Shaping an antibody against a MoaF-like protein

A glutamate in a short loop between strands is the landmark of this site, with the antibody's CDR-H2 gathered around it. The target is a MoaF-like domain-containing protein from Bacillota, possibly one domain of it, and the binder is an antibody Fv. Every structure and binding effect here is a computed prediction, and nothing has been measured.

Target: MTMYEKLNGKQLEVKYETGAHYRMTYLSENELKWEALSEVAEGEATTGTEPYWAYEVAEGIYHIDWIEQDGMTAAQTVDFNKLQATAFLTWGDESERGGRGKILMHGTITVIG

Starting antibody: VH: EVQLVESGGGVVQPGGSLRLSCAASGFTLSDYNMHWVRQAPGKGLEWVSVIFDILGIAYYADSVKGRFSISRDDSKNSLYLQMNSLRTEDTALYYCAKEEPLVVFRRGHSFTYLDVWGQGTTVTVSS VL: QSVLTQPPSASGTPGQRVTISCSGSSSIIRRTYINWYQQLPGTAPKLLIYSNNKRPSGVPDRFSGSKSGTSASLAISGLQSEDEADYYCAATGIYIRQVFGGGTKLTVL

Computed backbone of the complex, before any changes:
Amino acid sequence: MTMYEKLNGKQLEVKYETGAHYRMTYLSENELKWEALSEVAEGEATTGTEPYWAYEVAEGIYHIDWIEQDGMTAAQTVDFNKLQATAFLTWGDESERGGRGKILMHGTITVIG
Amino acid sequence: EVQLVESGGGVVQPGGSLRLSCAASGFTLSDYNMHWVRQAPGKGLEWVSVIFDILGIAYYADSVKGRFSISRDDSKNSLYLQMNSLRTEDTALYYCAKEEPLVVFRRGHSFTYLDVWGQGTTVTVSS
Amino acid sequence: QSVLTQPPSASGTPGQRVTISCSGSSSIIRRTYINWYQQLPGTAPKLLIYSNNKRPSGVPDRFSGSKSGTSASLAISGLQSEDEADYYCAATGIYIRQVFGGGTKLTVL
């Protein structure tokens, strides 16, 4: 079952330990929309639409990847059984290993709709 | 009125243990990230630990990692710091502090500040 | 290894304008918001400035903050004797850890 089929027109809210809080809409099998539900830093986007790749790695557990236009990369695992998510984000940062900044975040999910 | 009150400080020998408490009133402690910050005599502020409002996730300063454990009891609206294997450099006034969220950076970094502080509890580690 | 560097002391006379600097690496200062805490003698720290330049309710407008490049500043205009305190700049690091400057002791002469 694809991520798009799994949500069946519903939205997914994700809150991470960093305070990051997003509403995710899977628009199709290939495109998602994200919307910030928390106040974002000055100059930061509050929403975006991204091509994504997803795979059900086990029953009710999905791995989702996308790359934003500025090169920020997201690798996410969503577990509908435990209502939890993890996200590994990378971005360009010449001072870091491999020229990439990173963060691994843990969060909770809520299905809306 | 929002308040934080620390207790449990005292004098202990190197290698000993102490448990600090922080009682919150005027807000639900589990709705916020909570921090411990310490200040050695005549020195500046040093961040010690945070416990997150979700999943009970905790992070520690490198100087205390593996020796200190932050926790909370939602039924008592209280925050705790278990301090083990204490060293003389752990001598400090220990504050608990409430985080207020500010903004989130898309790279997973968020900006916060500590809006409410307790008056602190003194820990002295000496032989 | 302090990530945020402050002068250890500053001084002024009543009525003067005093500026306390906070500097650090570009990877920290440029990508973060700077907060300032005031610690009066014998008391807990108190939030003075948040989000580079915003004042909480009850903080006089003679306190102001700014950020430019790899540096932030706290300015105190119309200096008063009760402003004698330690001042800390702070930033949020990865995983909400708090990063404090070394502190500046302000003496009002």
């Amino acid at each position: 079952m694809t991520m798009y089929e799994k949500l069946n027109g519903k939205q997914l809210e994700v809150k991470y330990e960093t305070g990051a809080h997003y509403r995710m809409t899977y628009l199709s099998e290939n495109e998602l929309k994200w919307e910030a539900l928390s106040e974002v830093a000055e100059g930061e986007a509050t929403t975006g639409t991204e091509p994504y790749w997803a795979y059900e790695v086990a029953e009710g557990i999905y791995h989702i990847d996308w790359i934003e236009q500025d090169g920020m990369t997201a690798a996410q695992t969503v577990d509908f059984n435990k209502l939890q998510a993890t996200a590994f984000l990378t971005w360009g940062d010449e001072s870091e290993r491999g020229g990439r900044g990173k963060i691994l975040m843990h969060g909770t999910i809520t299905v809306i709709g | 009125e929002v308040q934080l009150v620390e207790s449990g400080g005292g004098v202990v020998q190197p290698g000993g243990s102490l448990r600090l408490s922080c009682a919150a009133s005027g807000f639900t402690l589990s709705d916020y990230n909570m921090h411990w910050v310490r200040q050695a005599p005549g020195k500046g502020l040093e961040w010690v630990s945070v416990i997150f409002d979700i999943l009970g996730i905790a992070y520690y300063a490198d100087s205390v990692k593996g020796r200190f454990s932050i926790s909370r009891d939602d039924s008592k609206n209280s925050l705790y710091l278990q301090m083990n294997s204490l060293r003389t450099e752990d001598t400090a006034l220990y504050y608990c502090a409430k985080e207020e969220p500010l903004v989130v950076f898309r790279r997973g970094h968020s900006f916060t500040y500590l809006d409410v502080w307790g008056q602190g509890t003194t820990v002295t580690v000496s032989s | 290894q302090s990530v945020l560097t402050q002068p250890p002391s500053a001084s002024g006379t009543p009525g003067q304008r005093v500026t306390i600097s906070c500097s650090g690496s570009s990877s920290i200062i440029r990508r973060t918001y700077i907060n300032w805490y005031q610690q009066l003698p014998g008391t807990a720290p108190k939030l003075l400035i948040y989000s580079n330049n915003k004042r909480p309710s009850g903080v006089p407008d003679r306190f102001s903050g700014s950020k430019s490049g790899t540096s932030a500043s706290l300015a105190i205009s119309g200096l008063q004797s009760e402003d004698e305190a330690d001042y800390y700049c702070a930033a949020t690091g990865i995983y909400i850890r708090q990063v404090f400057g070394g502190g500046t002791k302000l003496t009002v002469l």

Numbering runs sequentially along each chain. Antibody residues carry VH or VL, and unlabelled residues, such as that glutamate, E17, belong to the target. Each mutant is compared with the parent sequence, the best design so far.

With VH F52K+R107V, predicted affinity falls sharply. In the parent, VH F52 of CDR-H2 rests against E17, while VH R107 of CDR-H3 forms a salt bridge with D70 and lies against M72 and W91. The mutant cannot be placed reliably, so its contacts offer no explanation.

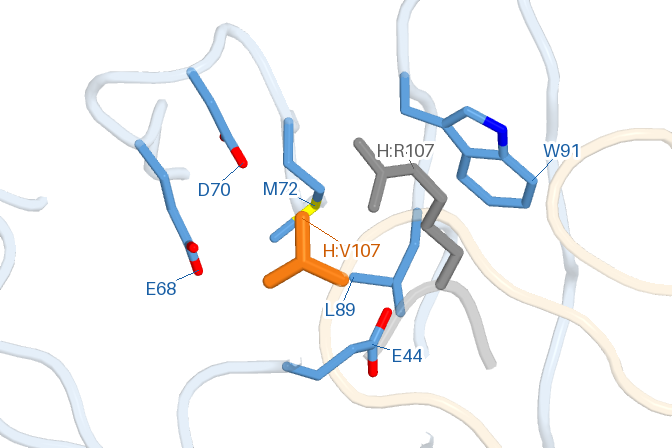
VH R107V near D70, M72 and W91, with the old side chain gray, the new one orange and target residues blue. Throughout, dashed lines are the polar contacts of just the one model drawn; some don't hold up in repeat predictions, and the text doesn't count them.

VH L102F+R107G also brings a large predicted loss. VH L102 only grazes E39, whereas glycine removes the whole VH R107 side chain. Again the binding pose is uncertain, but losing that arginine is the common thread.

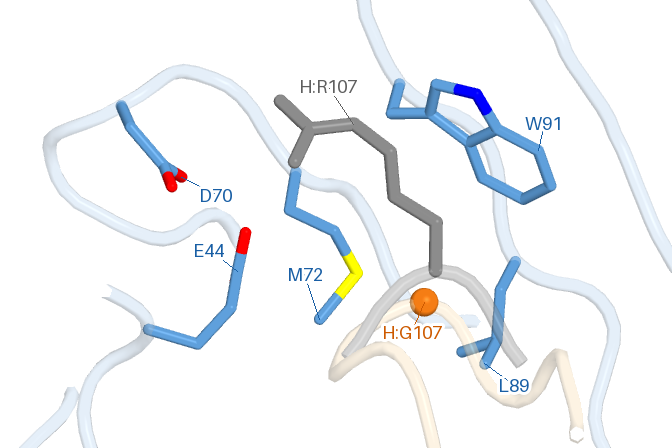
VH R107G with D70, M72 and W91.

Predicted affinity is essentially unchanged by VH G108N + VL R31D. The asparagine contacts L89, I103 and M105, which glycine hardly reaches, and its backbone hydrogen-bonds to T18. Meanwhile the CDR-L1 salt bridge to D93 disappears, as does the one from VH R106 to E68. Gains and losses may cancel, and the parent stays.

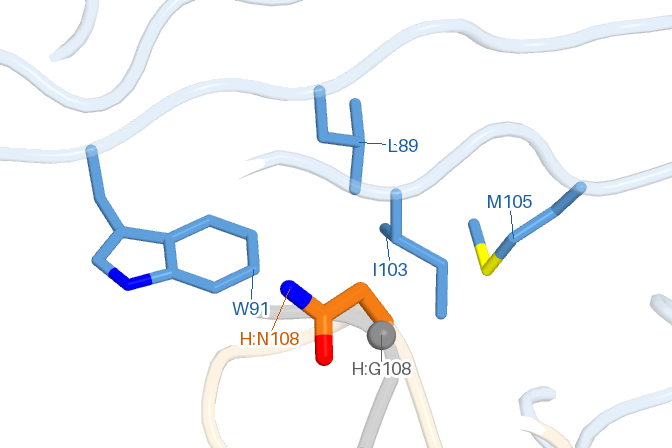
VH G108N beside L89, I103 and M105.

For VH G108D + VL Y33N, predicted affinity is lower. The aspartate lies against W91, with no positive partner. The shorter VL N33 gives up the tyrosine's contact with A41 and its hydrogen bond to the E42 backbone. Either replacement could be responsible.

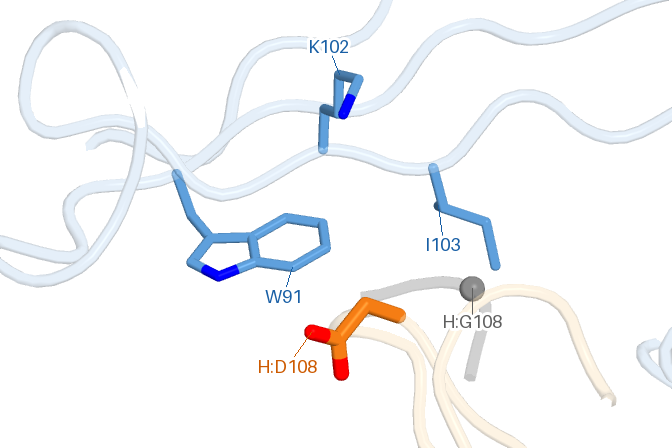
VH G108D near W91, K102 and I103, with the old binder laid onto the new pose.

VH F52M+G56S is predicted to bind more tightly and becomes the parent sequence. Methionine only brushes E17, where phenylalanine sat against it, and neither residue at VH 56 makes a lasting contact. The contacts do not explain the gain.

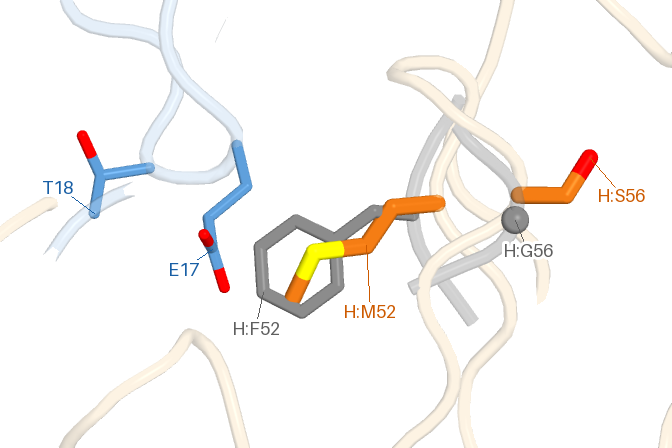
VH F52M+G56S with E17 and T18.

Predicted affinity decreases with VH V103A+R106W. Alanine keeps E39 but lets go of V40 and A41. VH R106 lies against W34, pairs with E68 and hydrogen-bonds to E44 through its backbone, and tryptophan trades all this for contact with W91. The salt bridge from VH D53 to K15 also goes.

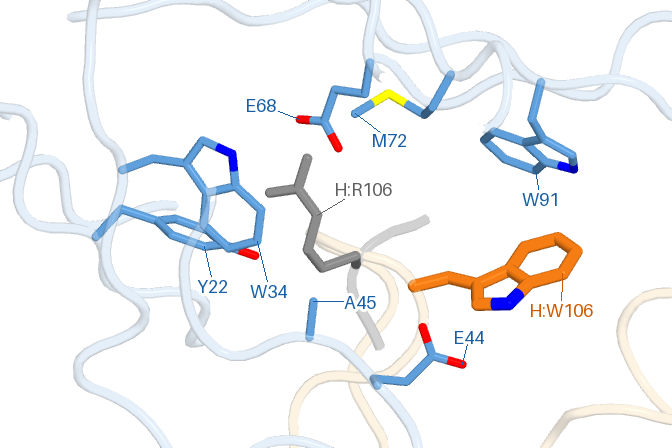
VH R106W among W34, E44, E68 and W91.

A large predicted loss follows VH R107F + VL Y95F. VH F107 still touches W91 and adds M72, but carries no charge. In CDR-L3, removing the tyrosine hydroxyl ends the hydrogen bond to the L104 backbone, and the ring leaves I103 and L104. That hydroxyl may hold the ring in place, though the two effects cannot be separated.

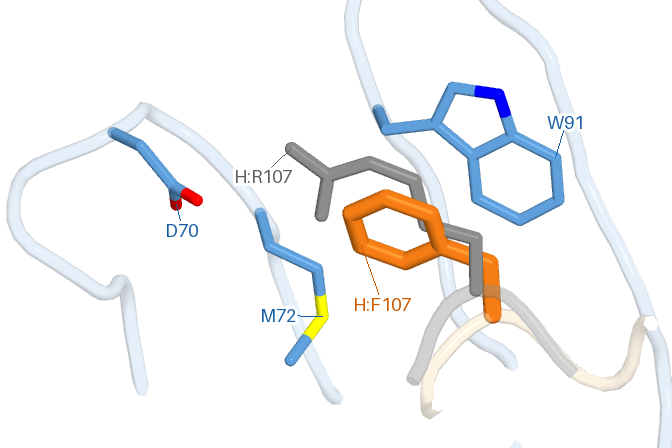
VH R107F with D70, M72 and W91.

With VH I54V+F105N, predicted affinity rises, and both replacements are carried forward. Valine preserves the contacts with K15, Y16, E17 and G107, while asparagine keeps E44 and releases A41. Nearby, VH L55 gains H106 and VH R106 gains a hydrogen bond to Y22. The smaller side chains may let their neighbours settle better.

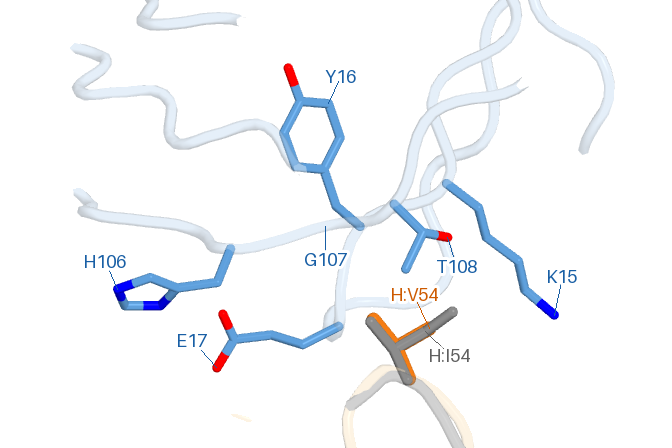
VH I54V against K15, Y16, E17 and G107.

VH N33H+L55T is predicted to bind much more weakly. VH N33, in CDR-H1, sits at the fringe of E17, and VH L55 covers Q84, H106, G107 and T108. A short, polar threonine might cover that surface poorly, but there is no dependable pose to check.

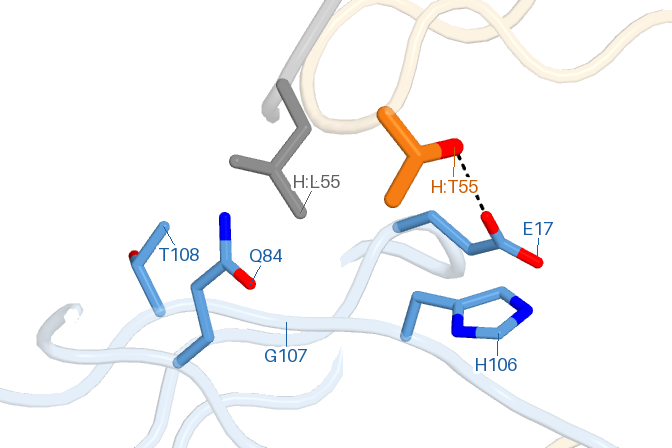
VH L55T near Q84, H106, G107 and T108.

Predicted affinity falls for VH I57R+V103F. Arginine retains E17 and H106 and adds a salt bridge to E17, while phenylalanine touches E39, V40 and A41 just as valine does. However, VH N105 loses E44 and VL I96 loses T18, so the extra bulk may shift the loops. A new salt bridge does not guarantee a better design.

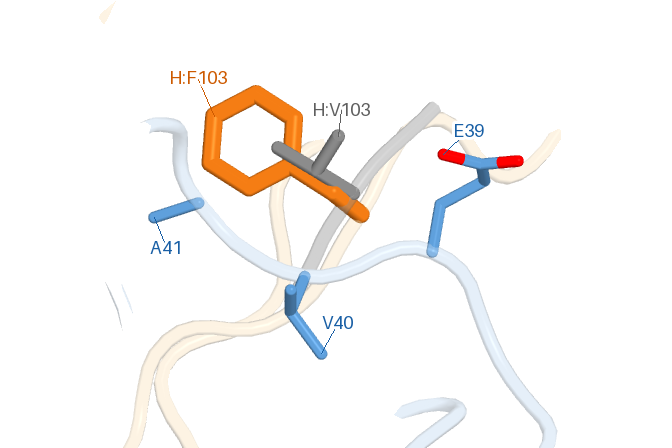
VH V103F beside E39, V40 and A41.

VH R106M+R107V produces a steep predicted loss. Methionine keeps the backbone hydrogen bond to E44 but abandons Y22, W34 and E68, while valine still touches W91. Removing both positive charges plausibly suits this acidic region badly.

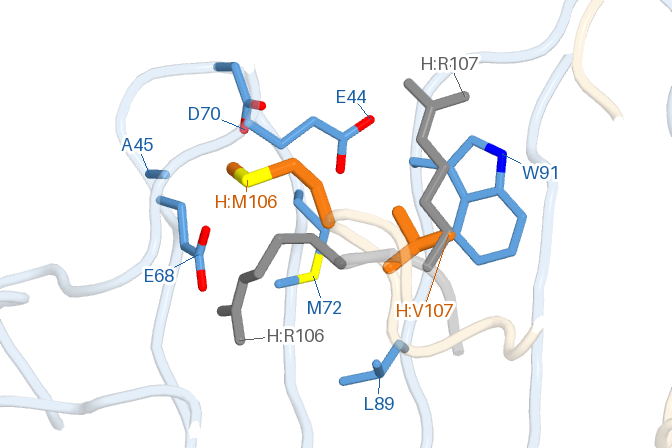
VH R106M+R107V with E44, E68, D70 and W91.

Predicted affinity is also far lower for VH R106I+G108D. Isoleucine lies against Y22, L89 and M105, without the arginine's bonds to Y22, E44 and E68. The aspartate finds no stable partner. VH R107 regains its salt bridge to D70, which appears insufficient to compensate.

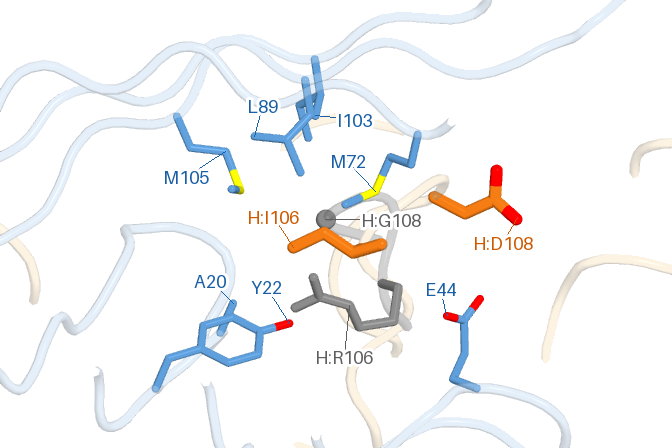
VH R106I+G108D near Y22, E44, L89 and M105.

VH Y59T+R106V is predicted to bind more weakly. Threonine drops the tyrosine's hydrogen bond to E17 in CDR-H2. Valine holds on to E44 but no longer reaches Y22, W34 or E68. Both replacements shorten a side chain that makes a polar bond, so either may contribute.

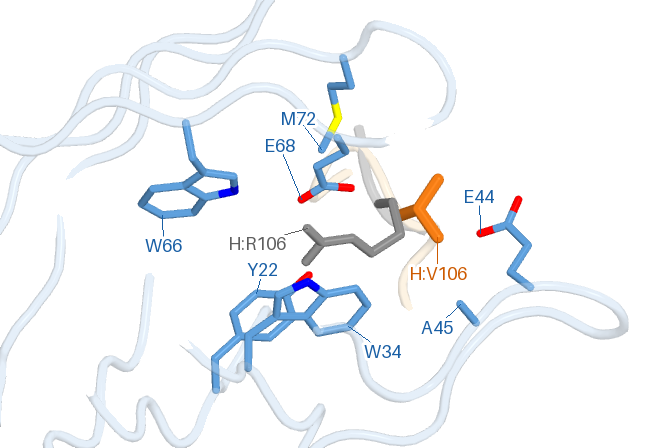
VH R106V with Y22, W34, E44 and E68.

With VH I57Y+R106L, predicted affinity decreases greatly. Tyrosine keeps the isoleucine's partners, E17 and H106. Leucine contacts W34, E44 and A45 but cannot bond to the Y22 or E68 side chains. Every replacement of VH R106 loses the E68 salt bridge, suggesting that hydrophobic contact is a poor substitute, although none is tested alone.

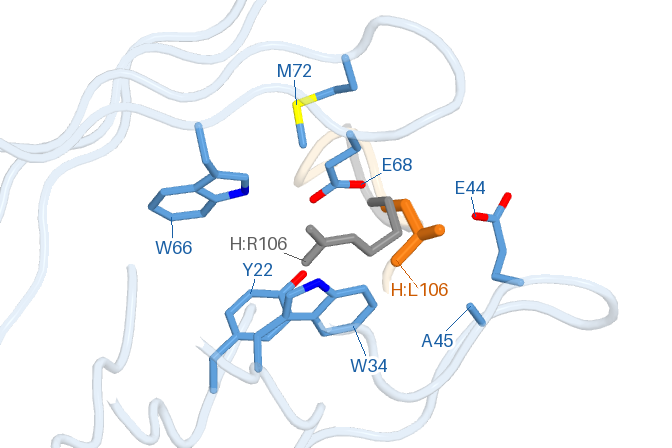
VH R106L among Y22, W34, A45 and E68.

VH V103A + VL I96H gives a predicted gain and becomes the parent. Histidine keeps the isoleucine's contact with T18 and adds a hydrogen bond to its backbone. Alanine releases V40, and VH F111 now meets A41. Since VH V103A also appears in the weaker mutant with VH R106W, the tryptophan is the likelier cause of that earlier loss.

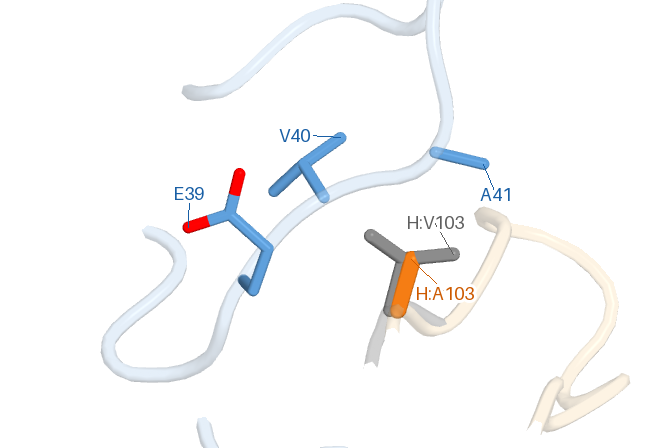
VH V103A beside E39, V40 and A41.

Predicted affinity increases with VH P101L+N105K, and both replacements are kept. Leucine reaches G19, where proline has no lasting contact. Lysine stays against E44 and may suit that acidic loop, though no salt bridge appears. VH V104 also adds S38 and V40, and VH R106 recovers M72.

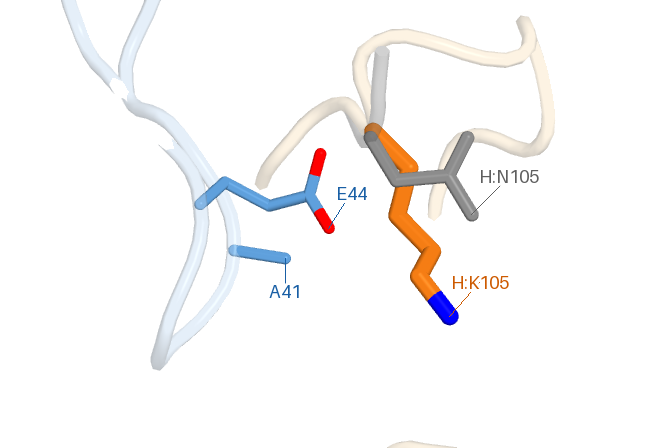
VH N105K with A41 and E44.

This last mutant is the best design overall. It carries VH F52M+I54V+G56S+P101L+V103A+F105K + VL I96H, has a confidently modelled interface, and is predicted to bind far more tightly than the starting antibody.

Final antibody: VH: EVQLVESGGGVVQPGGSLRLSCAASGFTLSDYNMHWVRQAPGKGLEWVSVIMDVLSIAYYADSVKGRFSISRDDSKNSLYLQMNSLRTEDTALYYCAKEELLAVKRRGHSFTYLDVWGQGTTVTVSS VL: QSVLTQPPSASGTPGQRVTISCSGSSSIIRRTYINWYQQLPGTAPKLLIYSNNKRPSGVPDRFSGSKSGTSASLAISGLQSEDEADYYCAATGIYHRQVFGGGTKLTVL

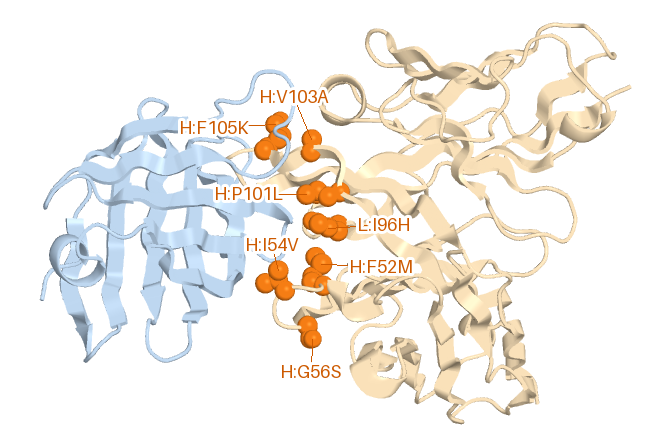
The final complex, with the target pale blue, the binder pale orange and side chains that differ from the start as orange spheres.

The predictions favor a binder with arginines at VH 106 and 107, where they can both lie against aromatic surface and pair with acids. VH R106 serves Y22, W34 and E68, and VH R107 serves W91 and D70. Around E17 and the neighbouring strands, the favored design uses aliphatic side chains at VH 54, 55 and 57, methionine at VH 52, the hydroxyl of VH Y59, and VH D53 opposite K15.

Along the loop from S38 to E44, the predictions favor a small residue at VH 103, backbone hydrogen bonds from VH V104 and lysine at VH 105, with VH L101 reaching G19 nearby. VL Y33, Y95 and H96 supply hydrogen bonds to the target backbone at E42, L104 and T18. They argue against uncharged replacements for either arginine, aspartate at VH 108, bulky residues at VH 57, and giving up the bonding tyrosines. Because replacements are always tested in pairs, each preference remains an inference, best supported for the two arginines.